Researcher: The target is sporulation protein YqfC from Eubacteriales, with the sequence MKKNKTKNILIKSIKKGLTEGIELPNEIVLNIPLITIIGKNKIVIENFKNIVQYSNENIKVNTSCGIFEIVGKSLFLKELNKNKILIKGILKQFEFM

The starting minibinder is MKELRRRLEKALEKAEAAVKKKKPAEELIEKYNNFSRLHERYSVESFEVGEANLNVIFFHAIKLWQIKEILRRMGVEVSD

Modelled complex:
Amino acid sequence: MKKNKTKNILIKSIKKGLTEGIELPNEIVLNIPLITIIGKNKIVIENFKNIVQYSNENIKVNTSCGIFEIVGKSLFLKELNKNKILIKGILKQFEFM
Amino acid sequence: MKELRRRLEKALEKAEAAVKKKKPAEELIEKYNNFSRLHERYSVESFEVGEANLNVIFFHAIKLWQIKEILRRMGVEVSD
Repeated sequence: MKKNKTKNILIKSIKKGLTEGIELPNEIVLNIPLITIIGKNKIVIENFKNIVQYSNENIKVNTSCGIFEIVGKSLFLKELNKNKILIKGILKQFEFM
Repeated sequence: MKELRRRLEKALEKAEAAVKKKKPAEELIEKYNNFSRLHERYSVESFEVGEANLNVIFFHAIKLWQIKEILRRMGVEVSD
């Protein structure tokens, strides 16, 4: 299964595109991340810096408190703006690395 | 007589206002729901076949947020 092959190439270009087109902050985010887990199928992350790894099974988000890792199945990013991420899927594990 | 007609006219005006406000929001809610399903299907299935395009996935996620923001400014909440 070759699911993870494309993510390394794309992470930097997504970050750049979001900064240029959406006015996302390029500066260090000093606010503490607010992470809300809703049931077993939704995570909301507020006050994040950037997404550093993305796949259907593993998502890593950089924050002022470190990298927050989400492990699961059929994970996907449902909504995104400059300060907020909504992730849905089957959540198995999450932790700060 | 005059009072009854006046009450009926008010009721009709309120019904028309409610329908007008509901119809624009209802169309955007349907658009949001339909696009959300397509985005989820693409996001999951494209990884299964090794053809995922993260630029597409991220732009879709931003678009969903924008539609939801428009609805919120109209006084309408949609479920996540």

Modeller: Every structure and every verdict on binding here comes from prediction, not measurement.

Researcher: What happens with leucine in place of Glu40, which sits in the binder's second helix against target Phe76?

Modeller: That mutation is predicted to destabilize the complex greatly, and no reliable binding arrangement emerges. Leucine might seem a natural partner for an aromatic ring, but the position may need a polar or acidic group.

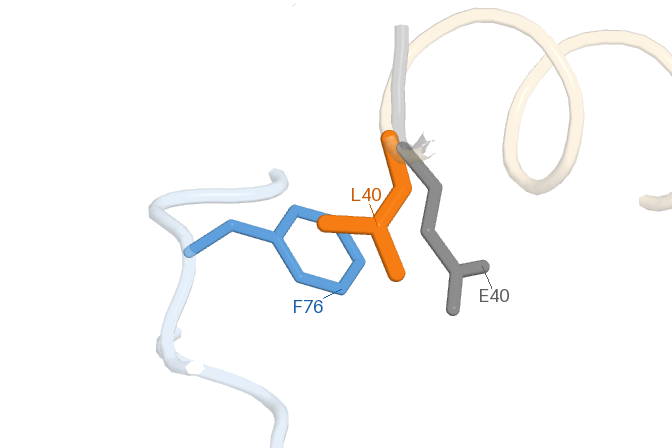
Leucine in place of Glu40, overlaid on the earlier pose near target Phe76, with the old side chain gray, the new one orange and target residues blue. Each close-up shows one of several predicted models, with close polar atoms joined by dashes; the text follows the consensus of the predictions, so the two can differ.

Researcher: Binder Phe47, in the same helix, rests on target Tyr54, Ser55 and Asn56. How does valine in place of Phe47 fare?

Modeller: The score is essentially unchanged, so the starting design stays. Valine makes no lasting target contact, but the binder shifts, and its Met1, Leu4 and Leu8 meet target Glu23, Ile22 and Asn81, respectively. Those contacts may offset the loss of the ring.

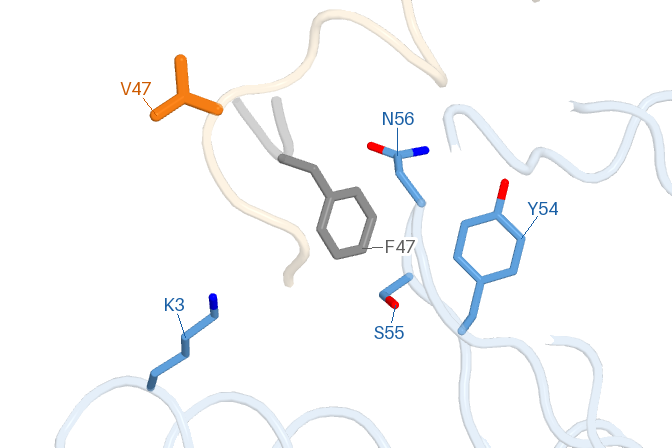
Valine in place of Phe47, with target Lys3, Tyr54, Ser55 and Asn56.

Researcher: And aspartate in place of Ser36, a second-helix residue that hydrogen-bonds to target Lys78?

Modeller: It is computed to be highly unfavorable, leaving no trustworthy model of the complex. An acid beside a lysine looks attractive, but the small neutral hydroxyl may fit where a carboxylate is too costly to strip of water.

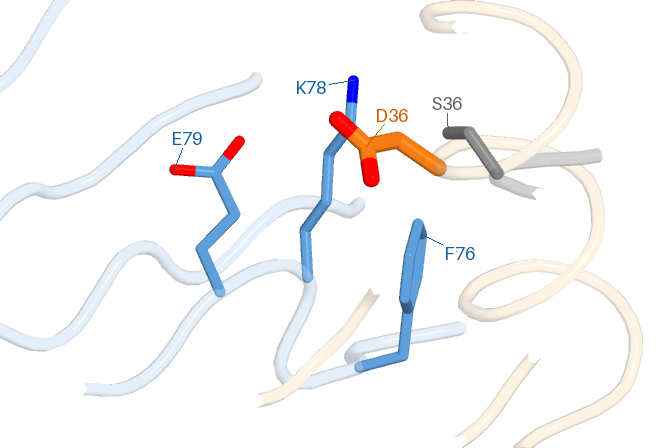
Aspartate in place of Ser36, overlaid on the earlier pose near target Phe76, Lys78 and Glu79.

Researcher: Binder Asn55, in the third helix, has no consistent contact with the target. What about methionine in place of Asn55?

Modeller: This candidate is far inferior by the score, and its placement on the target becomes uncertain. The contacts don't explain why.

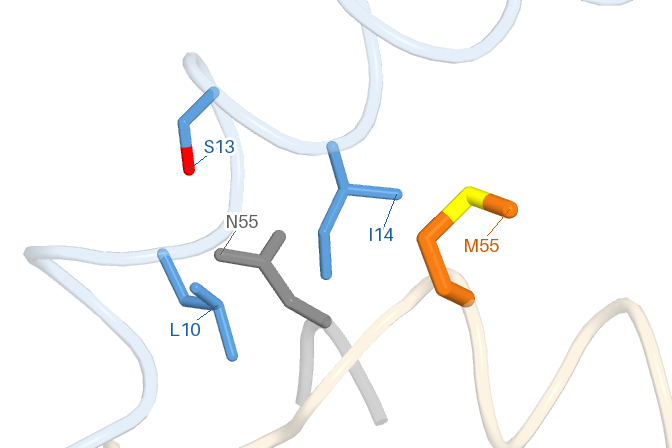
Methionine in place of Asn55, overlaid on the earlier pose near target Leu10, Ser13 and Ile14.

Researcher: What does tryptophan in place of Gly50 do? That glycine lies in the loop between the binder's second and third helices, without a steady target contact.

Modeller: The prediction is strong destabilization, with no dependable docking. Glycine allows backbone angles that other residues resist, so tryptophan may distort the turn or crowd its surroundings.

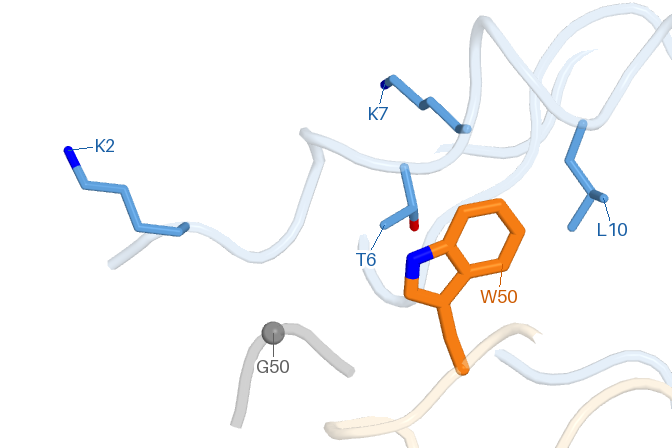
Tryptophan in place of Gly50, overlaid on the earlier pose near target Lys2, Thr6, Lys7 and Leu10.

Researcher: In the binder's third helix, Ile62 leans on target Leu80. What about arginine in place of Ile62?

Modeller: Arginine is predicted to stabilize the complex greatly, and this becomes the best design so far. It still lies against Leu80, but the binder shifts. Binder Trp65 gains contact with target Glu79, while binder Tyr32 loses its hold on target Lys78 and Glu79, and binder His39 leaves target Phe76. A flexible, polar-tipped side chain may allow better seating than branched isoleucine, though the contacts alone don't account for the gain.

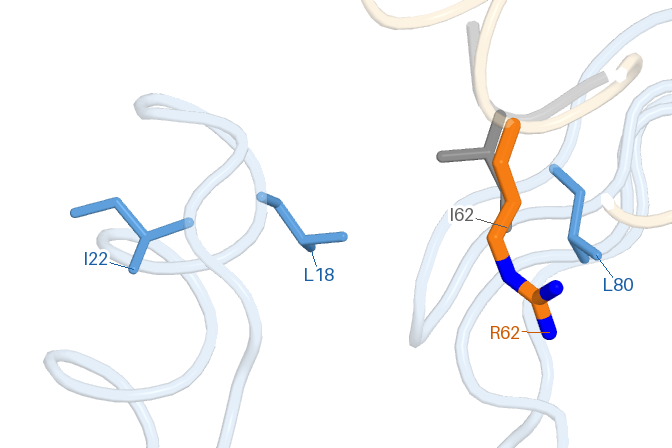
Arginine in place of Ile62, with target Leu18, Ile22 and Leu80.

Researcher: With Arg62 carried forward, how does aspartate in place of Glu40 compare? The glutamate still touches target Phe76.

Modeller: It is computed to be neutral and is not kept. Aspartate retains Phe76 and forms a salt bridge with target Lys78, which also gains contacts with binder Ser36 and His39. Both acids serve where leucine does not, suggesting that polarity or charge matters more than length.

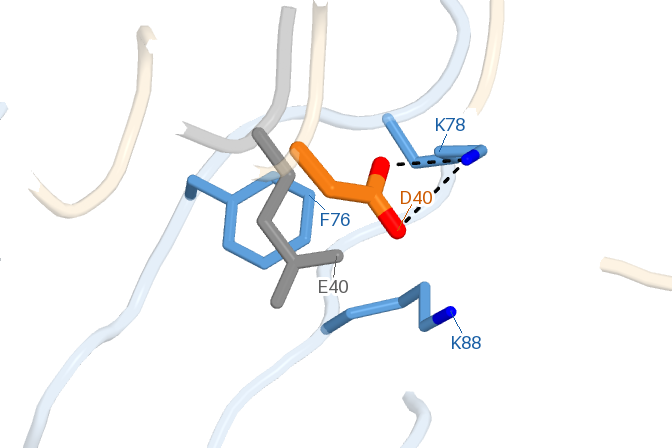
Aspartate in place of Glu40, with target Phe76, Lys78 and Lys88.

Researcher: Suppose the charge next to target Leu80 is reversed, with glutamate in place of Arg62, which rests on that leucine.

Modeller: The score hardly moves, and arginine stays. Glutamate only grazes Leu80, so neither positive charge nor close contact there seems to explain arginine's advantage over isoleucine.

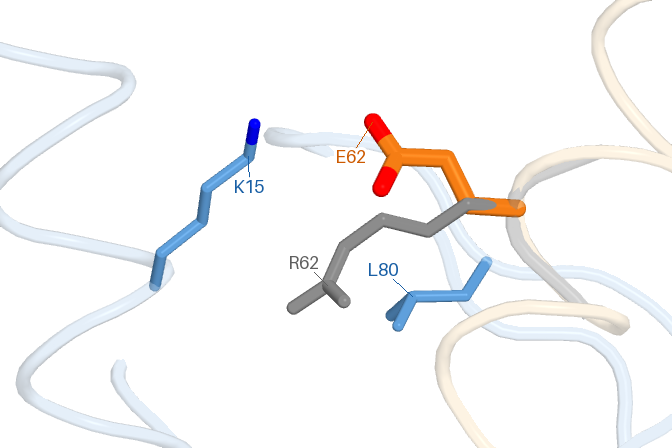
Glutamate in place of Arg62, with target Lys15 and Leu80 and the old binder overlaid on the new pose.

Researcher: What about leucine in place of Phe47, the binder ring lying against target Tyr54, Ser55 and Asn56?

Modeller: That mutation is computed to be unfavorable. Leucine reaches the same residues, perhaps less snugly than a flat ring. Size alone can't be the rule, since the smaller valine is neutral, although that comes with a shifted pose in the starting design.

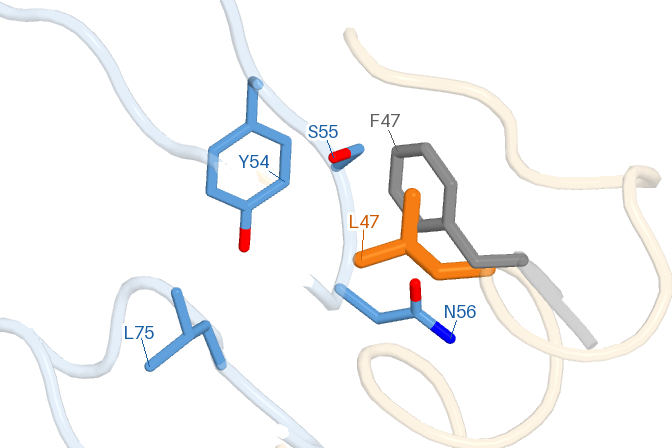
Leucine in place of Phe47, with target Tyr54, Ser55, Asn56 and Leu75.

Researcher: The binder's C-terminal Asp80 forms a salt bridge with target Lys42, touches Leu86, hydrogen-bonds through backbone to Lys88 and sits near the like-charged Glu79. How does phenylalanine in place of Asp80 do?

Modeller: It is inferior by the score. The ring contacts target Ile38, Lys42 and Leu86, and a backbone hydrogen bond forms with Lys42, but the salt bridge and the bond to Lys88 are gone. Those polar links probably outweigh the added hydrophobic contact and the relief of repulsion.

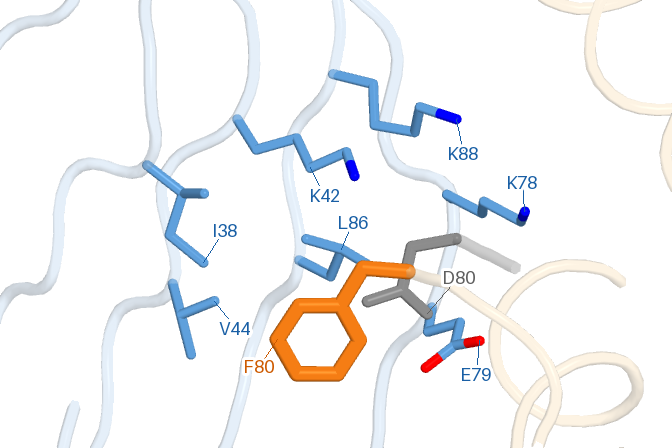
Phenylalanine in place of Asp80, with target Ile38, Lys42, Val44, Lys78, Glu79, Leu86 and Lys88.

Researcher: Binder Glu48, late in the second helix, just brushes target Asn56. What follows from leucine in place of Glu48?

Modeller: No real change in stability is predicted, and glutamate stays. Leucine's contact is just as faint, suggesting a peripheral position. Elsewhere, binder His39 regains target Phe76 and binder Ser79 makes a backbone hydrogen bond to target Lys78, while binder Lys68 loses some contact with target Glu79.

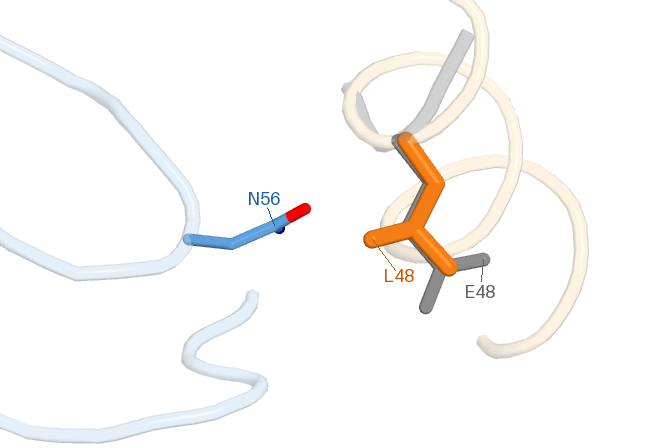
Leucine in place of Glu48, with target Asn56.

Researcher: And isoleucine in place of Val44, which touches target Ser74 from the binder's second helix?

Modeller: This is computed to be favorable, making it the best design so far. Isoleucine keeps Ser74 and also reaches target Phe76. Binder His39 returns to that ring, and binder Ser43 gains a backbone hydrogen bond with target Asn56. The extra carbon probably fills space beside Phe76 and helps settle the helix.

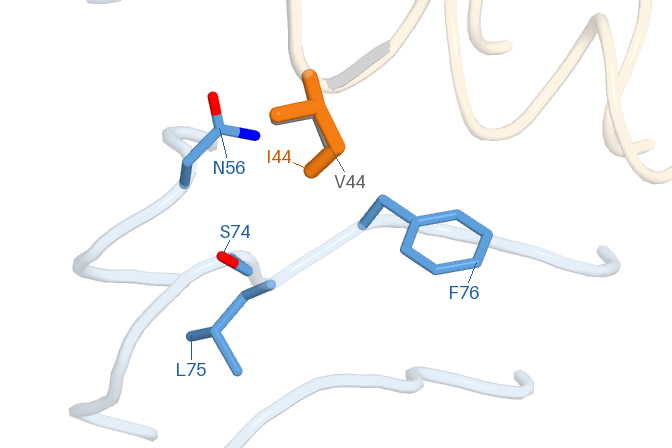
Isoleucine in place of Val44, with target Asn56, Ser74, Leu75 and Phe76 and the old binder overlaid on the new pose.

Researcher: The binder now carries Arg62 and Ile44, and its second-helix Tyr32 only skims target Lys78 and Glu79. What about lysine in place of Tyr32?

Modeller: Lysine is predicted to destabilize the complex severely, with no credible binding geometry left. Such light contacts don't explain that. The new charge might repel target Lys78, or the ring might support the binder's own fold.

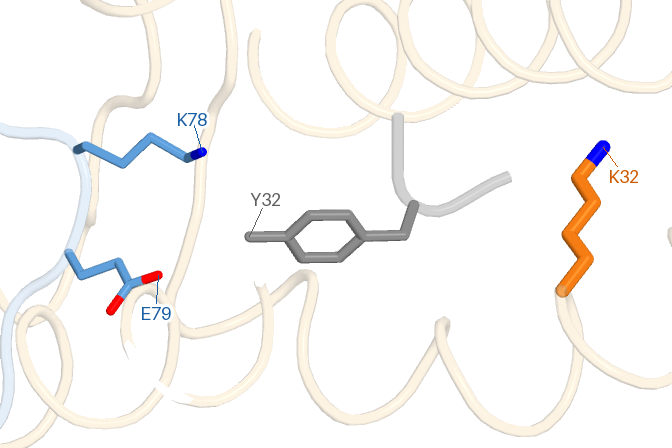
Lysine in place of Tyr32, overlaid on the earlier pose near target Lys78 and Glu79.

Researcher: Binder Phe58, in the third helix, nestles among target Ile51, Tyr54, Leu77 and Leu80. How does aspartate in place of Phe58 fare?

Modeller: By the score, it is far inferior. Aspartate keeps only a faint touch on Leu80. Binder Ile57 picks up target Leu77, but binder His39 and Trp65 lose target Phe76 and Glu79, respectively. A short, charged group probably leaves this hydrophobic patch uncovered and is itself poorly solvated.

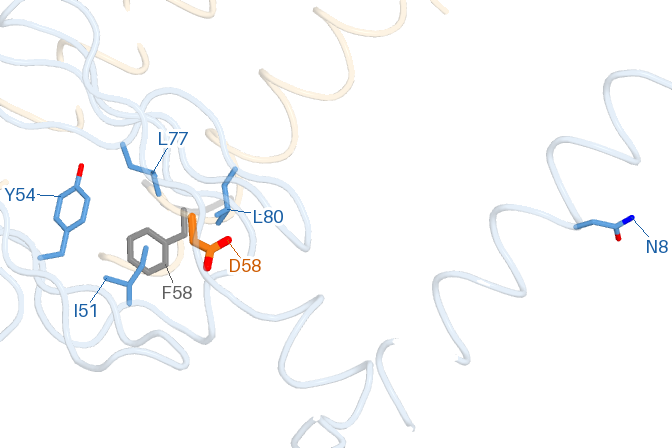
Aspartate in place of Phe58, with target Asn8, Ile51, Tyr54, Leu77 and Leu80.

Researcher: What about glutamine in place of Leu64, which lies along target Lys78 from the binder's third helix?

Modeller: The computed effect is negligible, so leucine stays. Glutamine touches target Lys78 and Glu79. Binder His39 trades target Phe76 for Lys78, hydrogen-bonding to its backbone, and binder Asp80 also bonds to that lysine. This charged stretch seems to accept a polar or nonpolar neighbor of similar size.

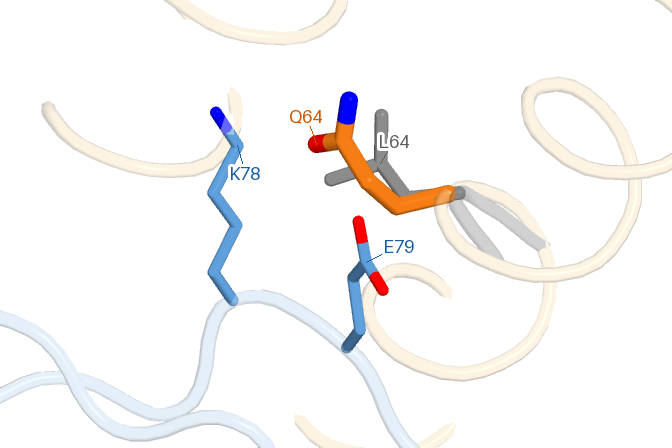
Glutamine in place of Leu64, with target Lys78 and Glu79.

Researcher: And glutamine in place of Arg62, the binder residue resting on target Leu80?

Modeller: It comes out level by the score and is not adopted. Like glutamate, glutamine makes only glancing contact with Leu80. Positive, negative and neutral side chains all serve, so the earlier gain may come from exchanging isoleucine for something flexible and polar.

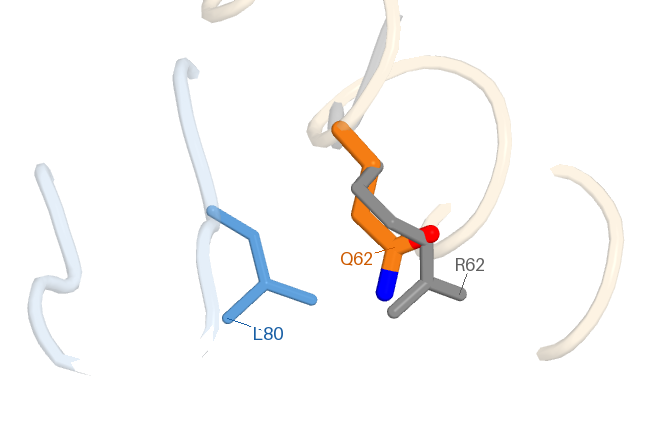
Glutamine in place of Arg62, with target Leu80.

Researcher: Which design is best overall?

Modeller: The one with arginine in place of Ile62 and isoleucine in place of Val44. It is far superior to the start by the score, and its interface is predicted with confidence. Its sequence is MKELRRRLEKALEKAEAAVKKKKPAEELIEKYNNFSRLHERYSIESFEVGEANLNVIFFHARKLWQIKEILRRMGVEVSD

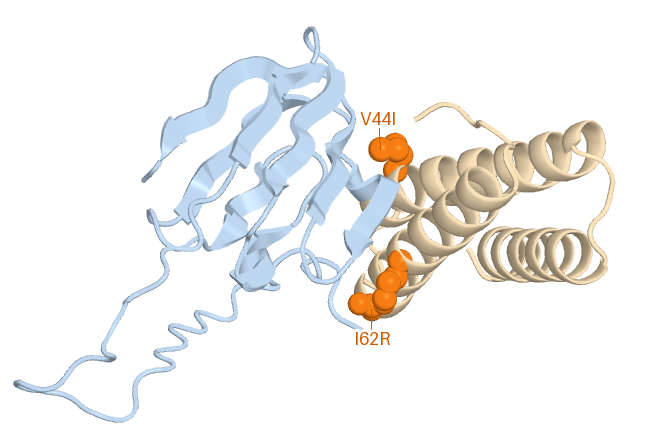
The whole final complex, with the target pale blue, the binder pale orange and the side chains that differ from the start as orange spheres.

Researcher: What does this target want from a binder?

Modeller: The predictions favor two helices covering the target's strands around Tyr54 and from Phe76 to Asn81. On the third helix, they favor a large hydrophobe like Phe58 over target Ile51, Tyr54, Leu77 and Leu80, and a flexible polar residue at binder position 62. Binder Ala61 pairs backbone to backbone with target Leu80, while binder Trp65 and Lys68 engage target Glu79, though no candidate changes these residues.

On the second helix, they favor Ile44 beside target Phe76, an acid at position 40, Ser36 bonded to target Lys78, and phenylalanine over leucine at 47. The binder's terminal Asp80 suits target Lys42, and binder positions 48 and 64 appear tolerant.

They disfavor an acid at binder position 58 or 36, lysine at 32, and hydrophobic replacements at 40 and 80. They also disfavor tryptophan at 50 and methionine at 55, so a residue without steady target contact is not necessarily free to change.